The starting design was a nanobody for which modelling found no reliable way to sit on its target, the molybdopterin synthase sulfur carrier subunit from Leeuwenhoekiella aequorea. All structures and binding effects described here were predicted by computer, and none was measured at the bench.

Target sequence: MTITLKYFGQLAEVFETSEETRDLENINVTDLIKEISSGYDLDHIPYQIAVNQRIIDCNEQVNLNDGDTLALLPPFAGG

Starting nanobody: QVQLVESGGGLVQAGGSLRLSCAASGYTDGIELMGWFRQAPGKEREGVAAMIIADEEPLYADSVKGRFTISRDKGKNTVYLQMDSLKPEDTATYYCAADQGLGPSKYWDHWGQGTQVTVSS

The two are predicted to dock like this:
């Protein structure tokens, strides 16, 4: 399945792009974040995740489907 | 320097409507997000609505989805918050904010002075 990733703020600088696509199989948001953060130190960069324009909770398990968009946003809820 | 100026706050009865405006001026190149936060006394500041400027995509907190609408005037770097079906729990100081992509400790790096919204029962 094909997932679109969008990066904002400091994450766009870290990944040196604002958007990319990845071909993946049977993945949830948590596992995708672990995969894309491999080789980068994101522990010091706060962000929130939106799936298809919906901001999701950090503890929410969300399975991704073909054509989904995942946005890594600056913290919106203040902190 | 970016300057954000809010307007449109006031006192309104429950069920009423208000429209907030936020005009951005100065060195606005590179703004990626513009949006609205609010803070009630004794509570933490929370995000209400934001717009991804490049895509003009709205984002909403669950508490206001379906009642509030964010929109943008493309020619003026102005965003609006239409607030309908207002409730007493919407009472807060509303702040406009912009994110120009500075580091993590400086996300939402520009803020207005705030405008008071009071919803009476």

Residues are numbered sequentially along each chain, not by an antibody scheme. Each design mutated one nanobody residue in the parent sequence, meaning the best sequence up to that point, and was compared with that parent.

The first design changed Gly103 to Phe in CDR3, where the glycine had no assignable contacts because the pose was uncertain. It came out about level in the prediction and was not kept. The new ring found no lasting partner on the target, so its hydrophobic surface apparently went unused.

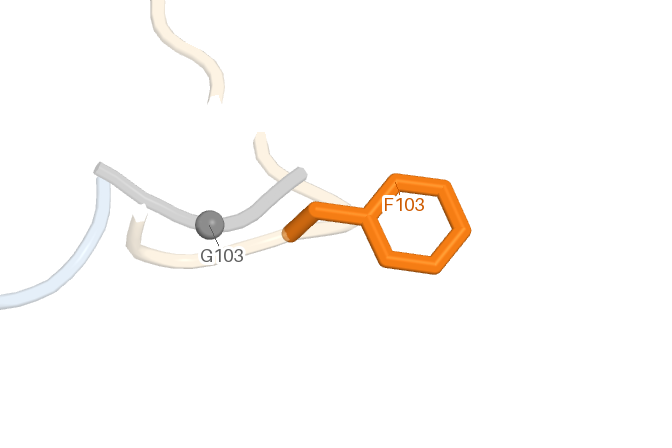
Gly103 to Phe, with the old binder laid onto the new pose and no target residue near enough to draw; close-ups show the old side chain gray, the new one orange and target residues blue. In every panel, a dashed line is a polar contact in that particular model; a bond that most other predictions lack is treated as absent in the text.

Gly101 to Asn altered another CDR3 glycine with no known partners. The prediction put it roughly even with the starting design, which remained the parent. Asparagine can donate and accept hydrogen bonds, but the nanobody's placement stayed unresolved.

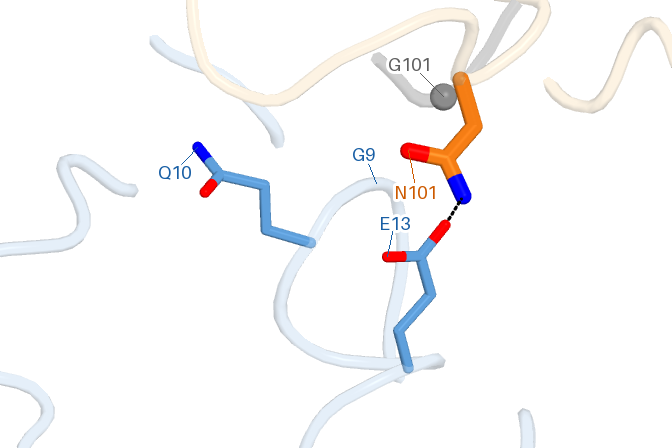
Gly101 to Asn, shown with target Gly9, Gln10 and Glu13.

In CDR2, Ala54 to Arg replaced a small side chain whose contacts were likewise undefined. This design came out ahead in the prediction and became the parent sequence. The nanobody now had a defined pose, with the arginine lying against target Phe8 and hydrogen bonding to the backbone of target Ser18. A long side chain with a polar tip can cover an aromatic ring while reaching a backbone beyond it, which may have helped settle the loop.

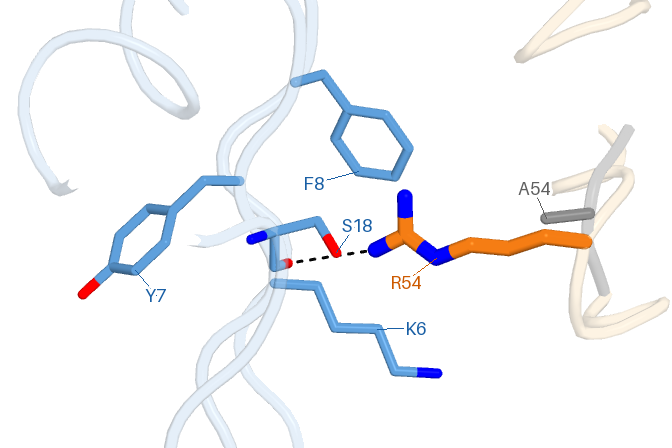
Ala54 to Arg, shown with target Lys6, Tyr7, Phe8 and Ser18.

Arg54 to His exchanged that arginine, with its contacts to target Phe8 and Ser18, for a ring. The design fell behind in the prediction, and arginine stayed. The pose became uncertain again, perhaps because histidine is shorter, stiffer and usually uncharged.

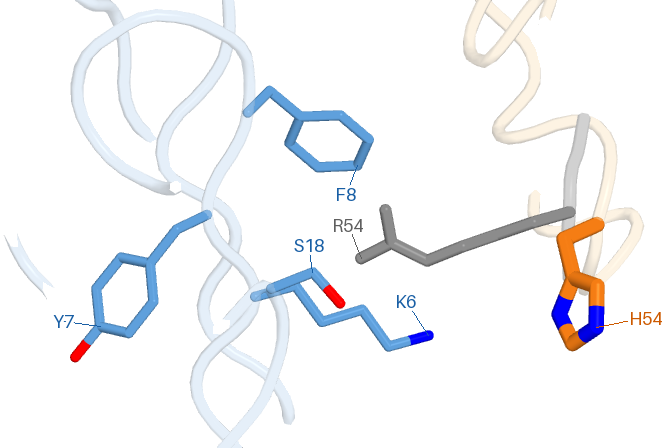
Arg54 to His, shown with target Lys6, Tyr7, Phe8 and Ser18.

Tyr107 to Phe removed the hydroxyl from a CDR3 residue that had hydrogen bonded to the backbone of target Pro46 and rested against target Pro46, Pro74 and Pro75. The predicted result was essentially a tie, so tyrosine was retained. Phenylalanine still met Pro74 and Pro75 and also touched target Gln10, while nanobody Arg54 lost its bond to target Ser18. The ring seemed to matter more than the hydroxyl, consistent with how well aromatic faces stack against prolines.

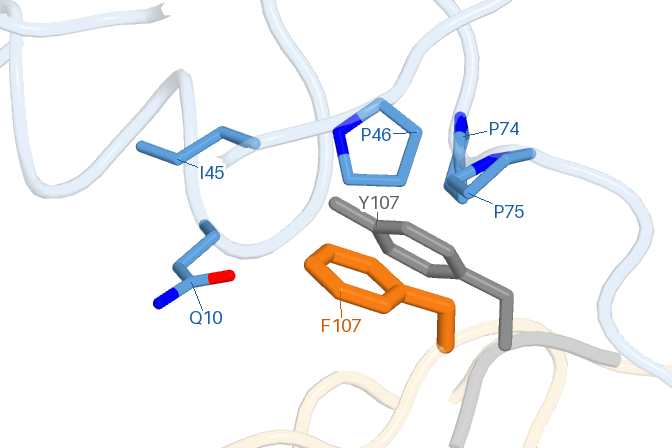
Tyr107 to Phe, shown with target Gln10, Ile45, Pro46, Pro74 and Pro75.

Pro58 to Thr changed a CDR2 residue that had leaned on target Gln53. It came out neither ahead nor behind in the prediction and was set aside. Threonine hydrogen bonded to Gln53 through its backbone, but nanobody Tyr60 lost its own backbone bond to that residue, and nanobody Leu59 left target Ile55. Nanobody Asp55 moved away from the like-charged target Glu19, while nanobody Arg54 approached the like-charged target Lys6. These gains and losses may have cancelled.

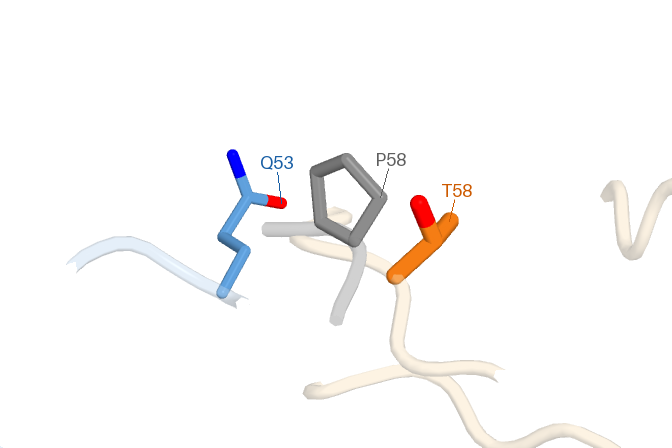
Pro58 to Thr, shown with target Gln53.

Arg54 to Leu put a purely hydrophobic side chain where arginine had met target Phe8 and Ser18. The prediction placed this design behind the parent sequence, and it was dropped. As with histidine, no dependable pose emerged. Leucine could in principle cover an aromatic ring, so the position probably needed arginine's reach or its charged tip as well.

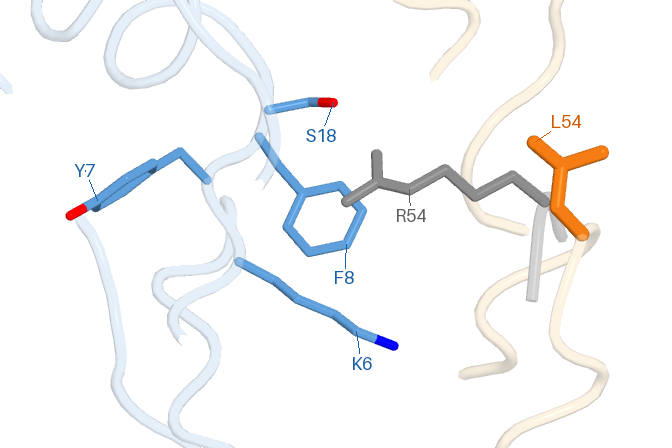
Arg54 to Leu, shown with target Lys6, Tyr7, Phe8 and Ser18.

In CDR1, Glu32 to Thr shortened a side chain that had rested on target Phe8. The design ran about even in the prediction, leaving the parent unchanged. Threonine kept the Phe8 contact, suggesting that it did not require a negative charge. Elsewhere, nanobody Arg54 drew near target Lys6, and the hydrogen bonds from Arg54 to target Ser18 and from nanobody Tyr107 to target Pro46 disappeared without evident cost.

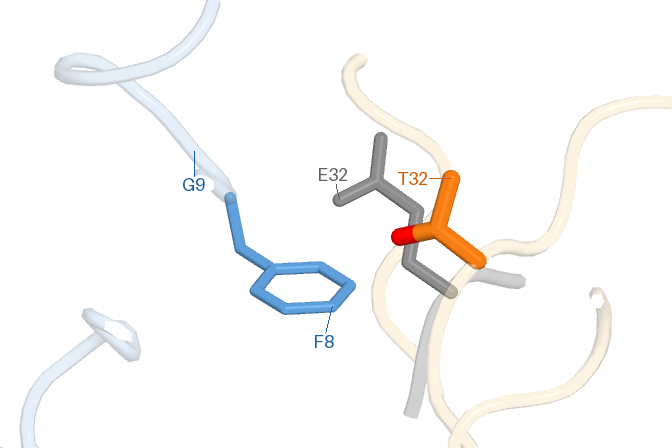
Glu32 to Thr, shown with target Phe8 and Gly9.

Lys106 to Pro replaced a CDR3 residue that had made no consistent contact with the target. This design came out far ahead in the prediction and took over as parent, carrying Arg54 with it. The proline settled against target Pro46. Nanobody Pro104 gained a backbone hydrogen bond to target Gln10, and nanobody Trp108 gained a bond to the backbone of target Pro74. In exchange, nanobody Tyr107 gave up target Pro74 and its bond to Pro46, and nanobody Arg54 lost its bond to target Ser18. A compact nonpolar residue probably suited Pro46 better than a mobile, charged lysine did, letting the loop seat differently.

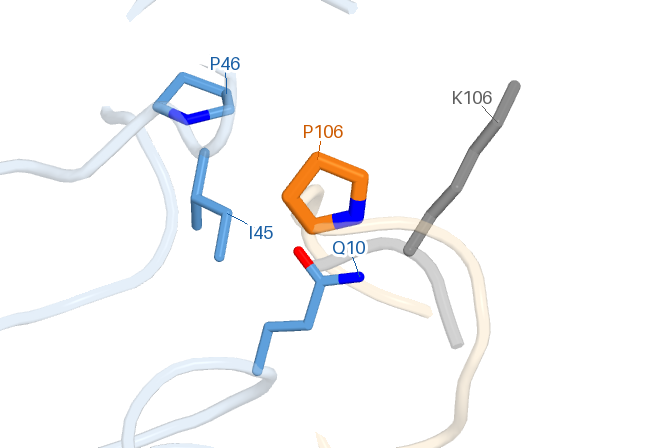
Lys106 to Pro, with the old binder laid onto the new pose, shown with target Gln10, Ile45 and Pro46.

Trp108 to Ser cut back a CDR3 side chain that had lain against target Pro74 and Phe76 and hydrogen bonded to the backbone at Pro74 and Pro75. The design landed far behind in the prediction and was discarded. Serine held no stable contact, and the losses spread: nanobody Glu32 left target Phe8, nanobody Pro106 left target Pro46, and nanobody Gly47 lost a backbone bond to target Phe76. The tryptophan therefore appeared to anchor much of the interface.

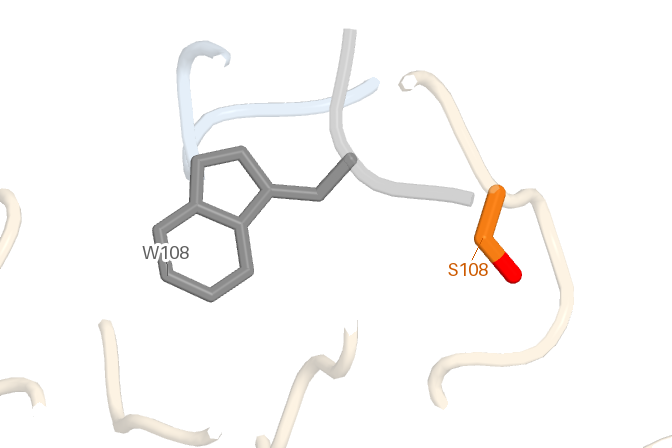
Trp108 to Ser, with the old binder laid onto the new pose and no target residue near enough to draw.

Pro58 to Leu placed a larger side chain where proline had touched target Gln53. In the prediction it trailed the parent sequence by a wide margin, so proline remained. Leucine only grazed Gln53, which nanobody Glu57 now contacted. These small shifts did not explain so large a drop. Since threonine had been tolerated in the previous parent, leucine's bulk was a likelier cause than loss of the proline ring.

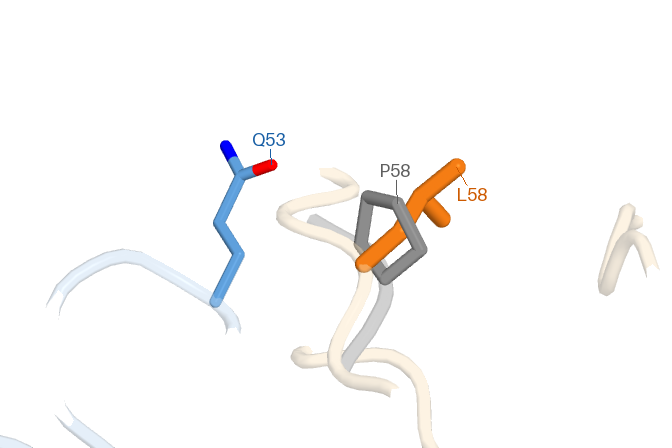
Pro58 to Leu, shown with target Gln53.

Trp108 to Tyr tried a different aromatic in place of the tryptophan that had engaged target Pro74, Pro75 and Phe76. It came out behind in the prediction, though less so than serine, and was not adopted. Tyrosine retained contact with Pro74 but neither reached Phe76 nor made the backbone hydrogen bonds, and nanobody Gly47 again lost its bond to Phe76. The site seemed to need the broad indole together with its NH donor.

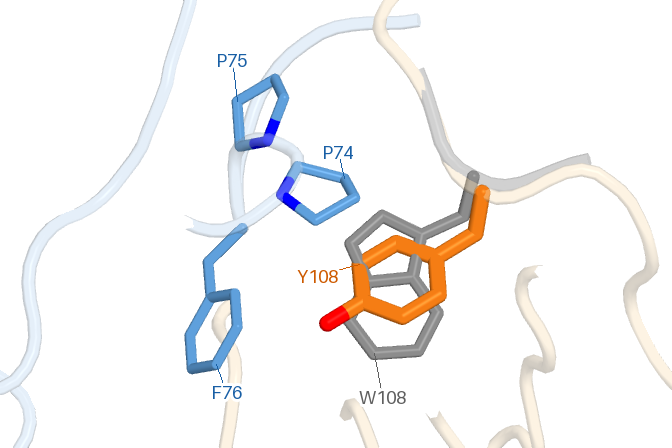
Trp108 to Tyr, shown with target Pro74, Pro75 and Phe76.

Glu57 to Pro removed a CDR2 carboxylate that had formed a salt bridge with target Lys6. The prediction left this design far behind, and glutamate was kept. The model could no longer place the nanobody reliably. Losing the charge pair may have been responsible, but proline also restricts the backbone, here directly beside nanobody Pro58, and the two effects could not be separated.

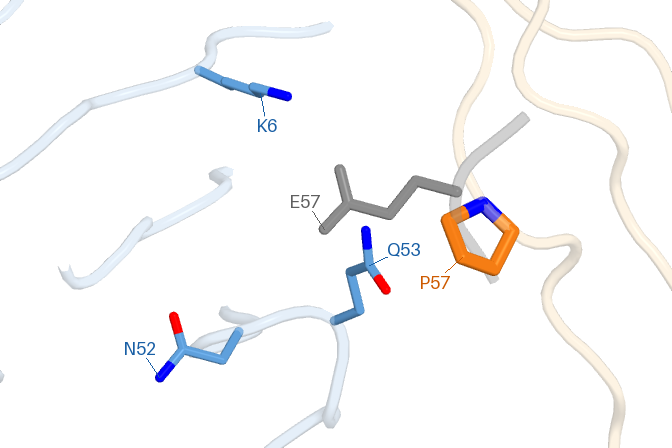
Glu57 to Pro, shown with target Lys6, Asn52 and Gln53.

Asp99 to Phe altered a CDR3 residue that had only brushed target Gly9 and Pro74. The design moved ahead in the prediction and became the parent sequence, retaining Arg54 and Pro106. The ring fitted against target Phe8, Gly9 and Pro74, and nanobody Glu32 gained a hydrogen bond to the Gly9 backbone. Nanobody Arg54 traded a salt bridge with target Glu19 for its earlier contacts with target Phe8 and Ser18. Phenylalanine likely filled a nonpolar space that had poorly suited a short, charged side chain.

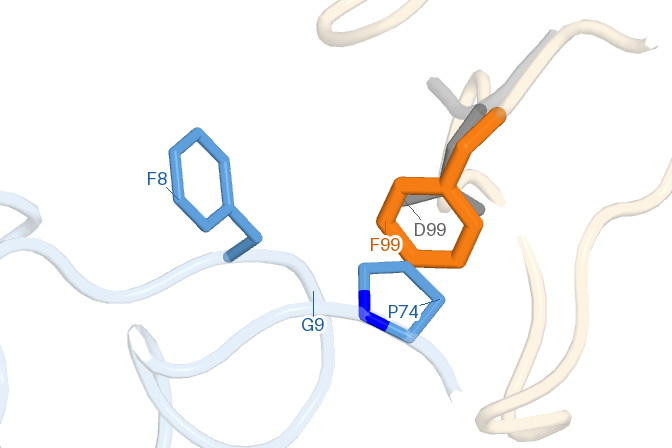
Asp99 to Phe, shown with target Phe8, Gly9 and Pro74.

Phe99 to Ile swapped the ring that had spanned target Phe8, Gly9 and Pro74 for a branched aliphatic group. This came out behind in the prediction, so phenylalanine stayed. Isoleucine reached only Pro74. Nanobody Glu32 also lost target Phe8, and nanobody Leu33 lost target Leu73 and Pro74. Hydrophobicity alone seemed insufficient without the length and flat face of the ring.

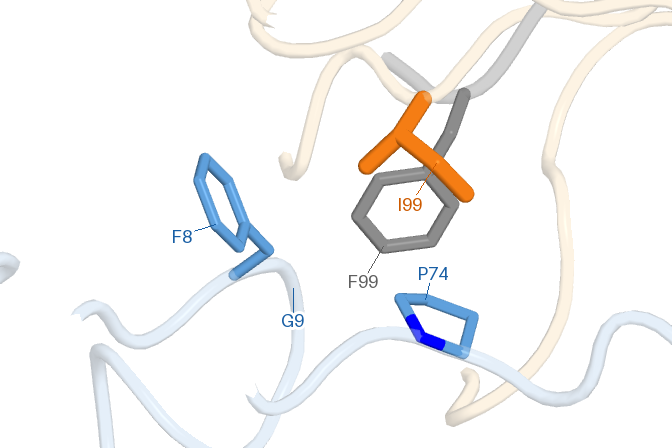
Phe99 to Ile, shown with target Phe8, Gly9 and Pro74.

Pro106 to Val changed the residue that had nestled against target Pro46. The two sequences finished about level in the prediction, and the parent was retained. Valine kept the Pro46 contact and also touched target Gln10. This suggested that proline's earlier benefit owed more to its small nonpolar side chain than to its special backbone rigidity.

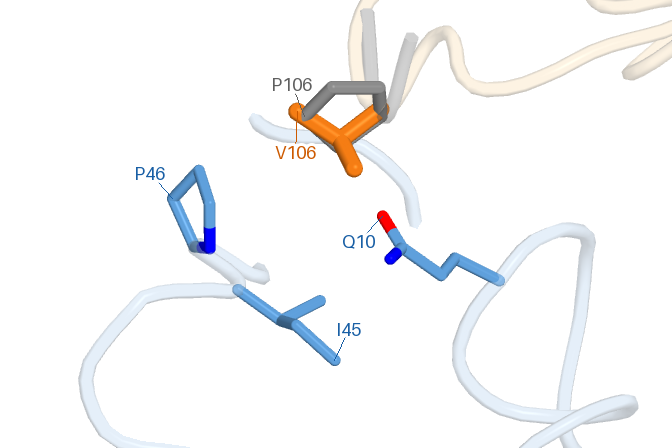
Pro106 to Val, shown with target Gln10, Ile45 and Pro46.

The best design overall combined Ala54 to Arg, Lys106 to Pro and Asp99 to Phe. It came out far ahead of the start in the prediction, with a confidently modelled interface.

Final nanobody: QVQLVESGGGLVQAGGSLRLSCAASGYTDGIELMGWFRQAPGKEREGVAAMIIRDEEPLYADSVKGRFTISRDKGKNTVYLQMDSLKPEDTATYYCAAFQGLGPSPYWDHWGQGTQVTVSS

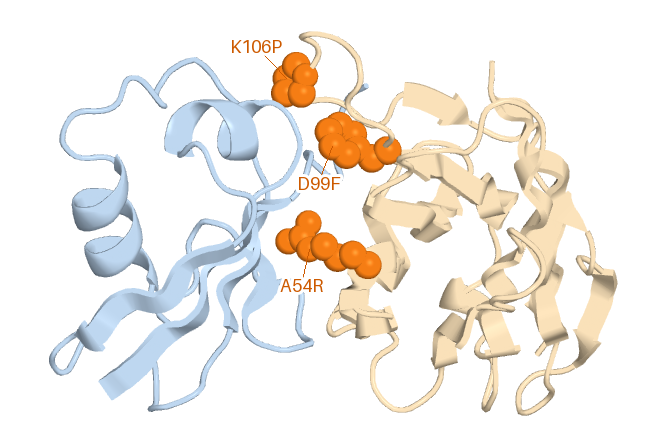
The whole final complex, with the target pale blue, the nanobody pale orange and the side chains that differ from the start as orange spheres.

Taken together, the predictions favored a binder that covered the target's largely nonpolar surface at Phe8 and Leu73 through Phe76. On the nanobody, that meant phenylalanine at 99 to span target Phe8 and Pro74, and tryptophan at 108 to combine ring contact with hydrogen bonds to the target backbone. A compact nonpolar residue at 106, proline or valine, suited target Pro46, alongside an aromatic at 107. Nanobody Leu33, Phe37, Ala50, Ile52 and Leu59 added nonpolar contacts, although they were never varied.

Around that core, the predictions favored arginine at nanobody position 54, glutamate at 57 facing target Lys6, and proline or threonine at 58 beside target Gln53. Untested polar contacts included nanobody Asp55 with target Lys6, nanobody Tyr60 with the backbone of target Gln53 and Ile55, and nanobody Asp62 with the target's own Arg54. The nanobody choices to avoid, according to the predictions, were smaller side chains at 54, 99 or 108, lysine at 106, proline at 57 and leucine at 58.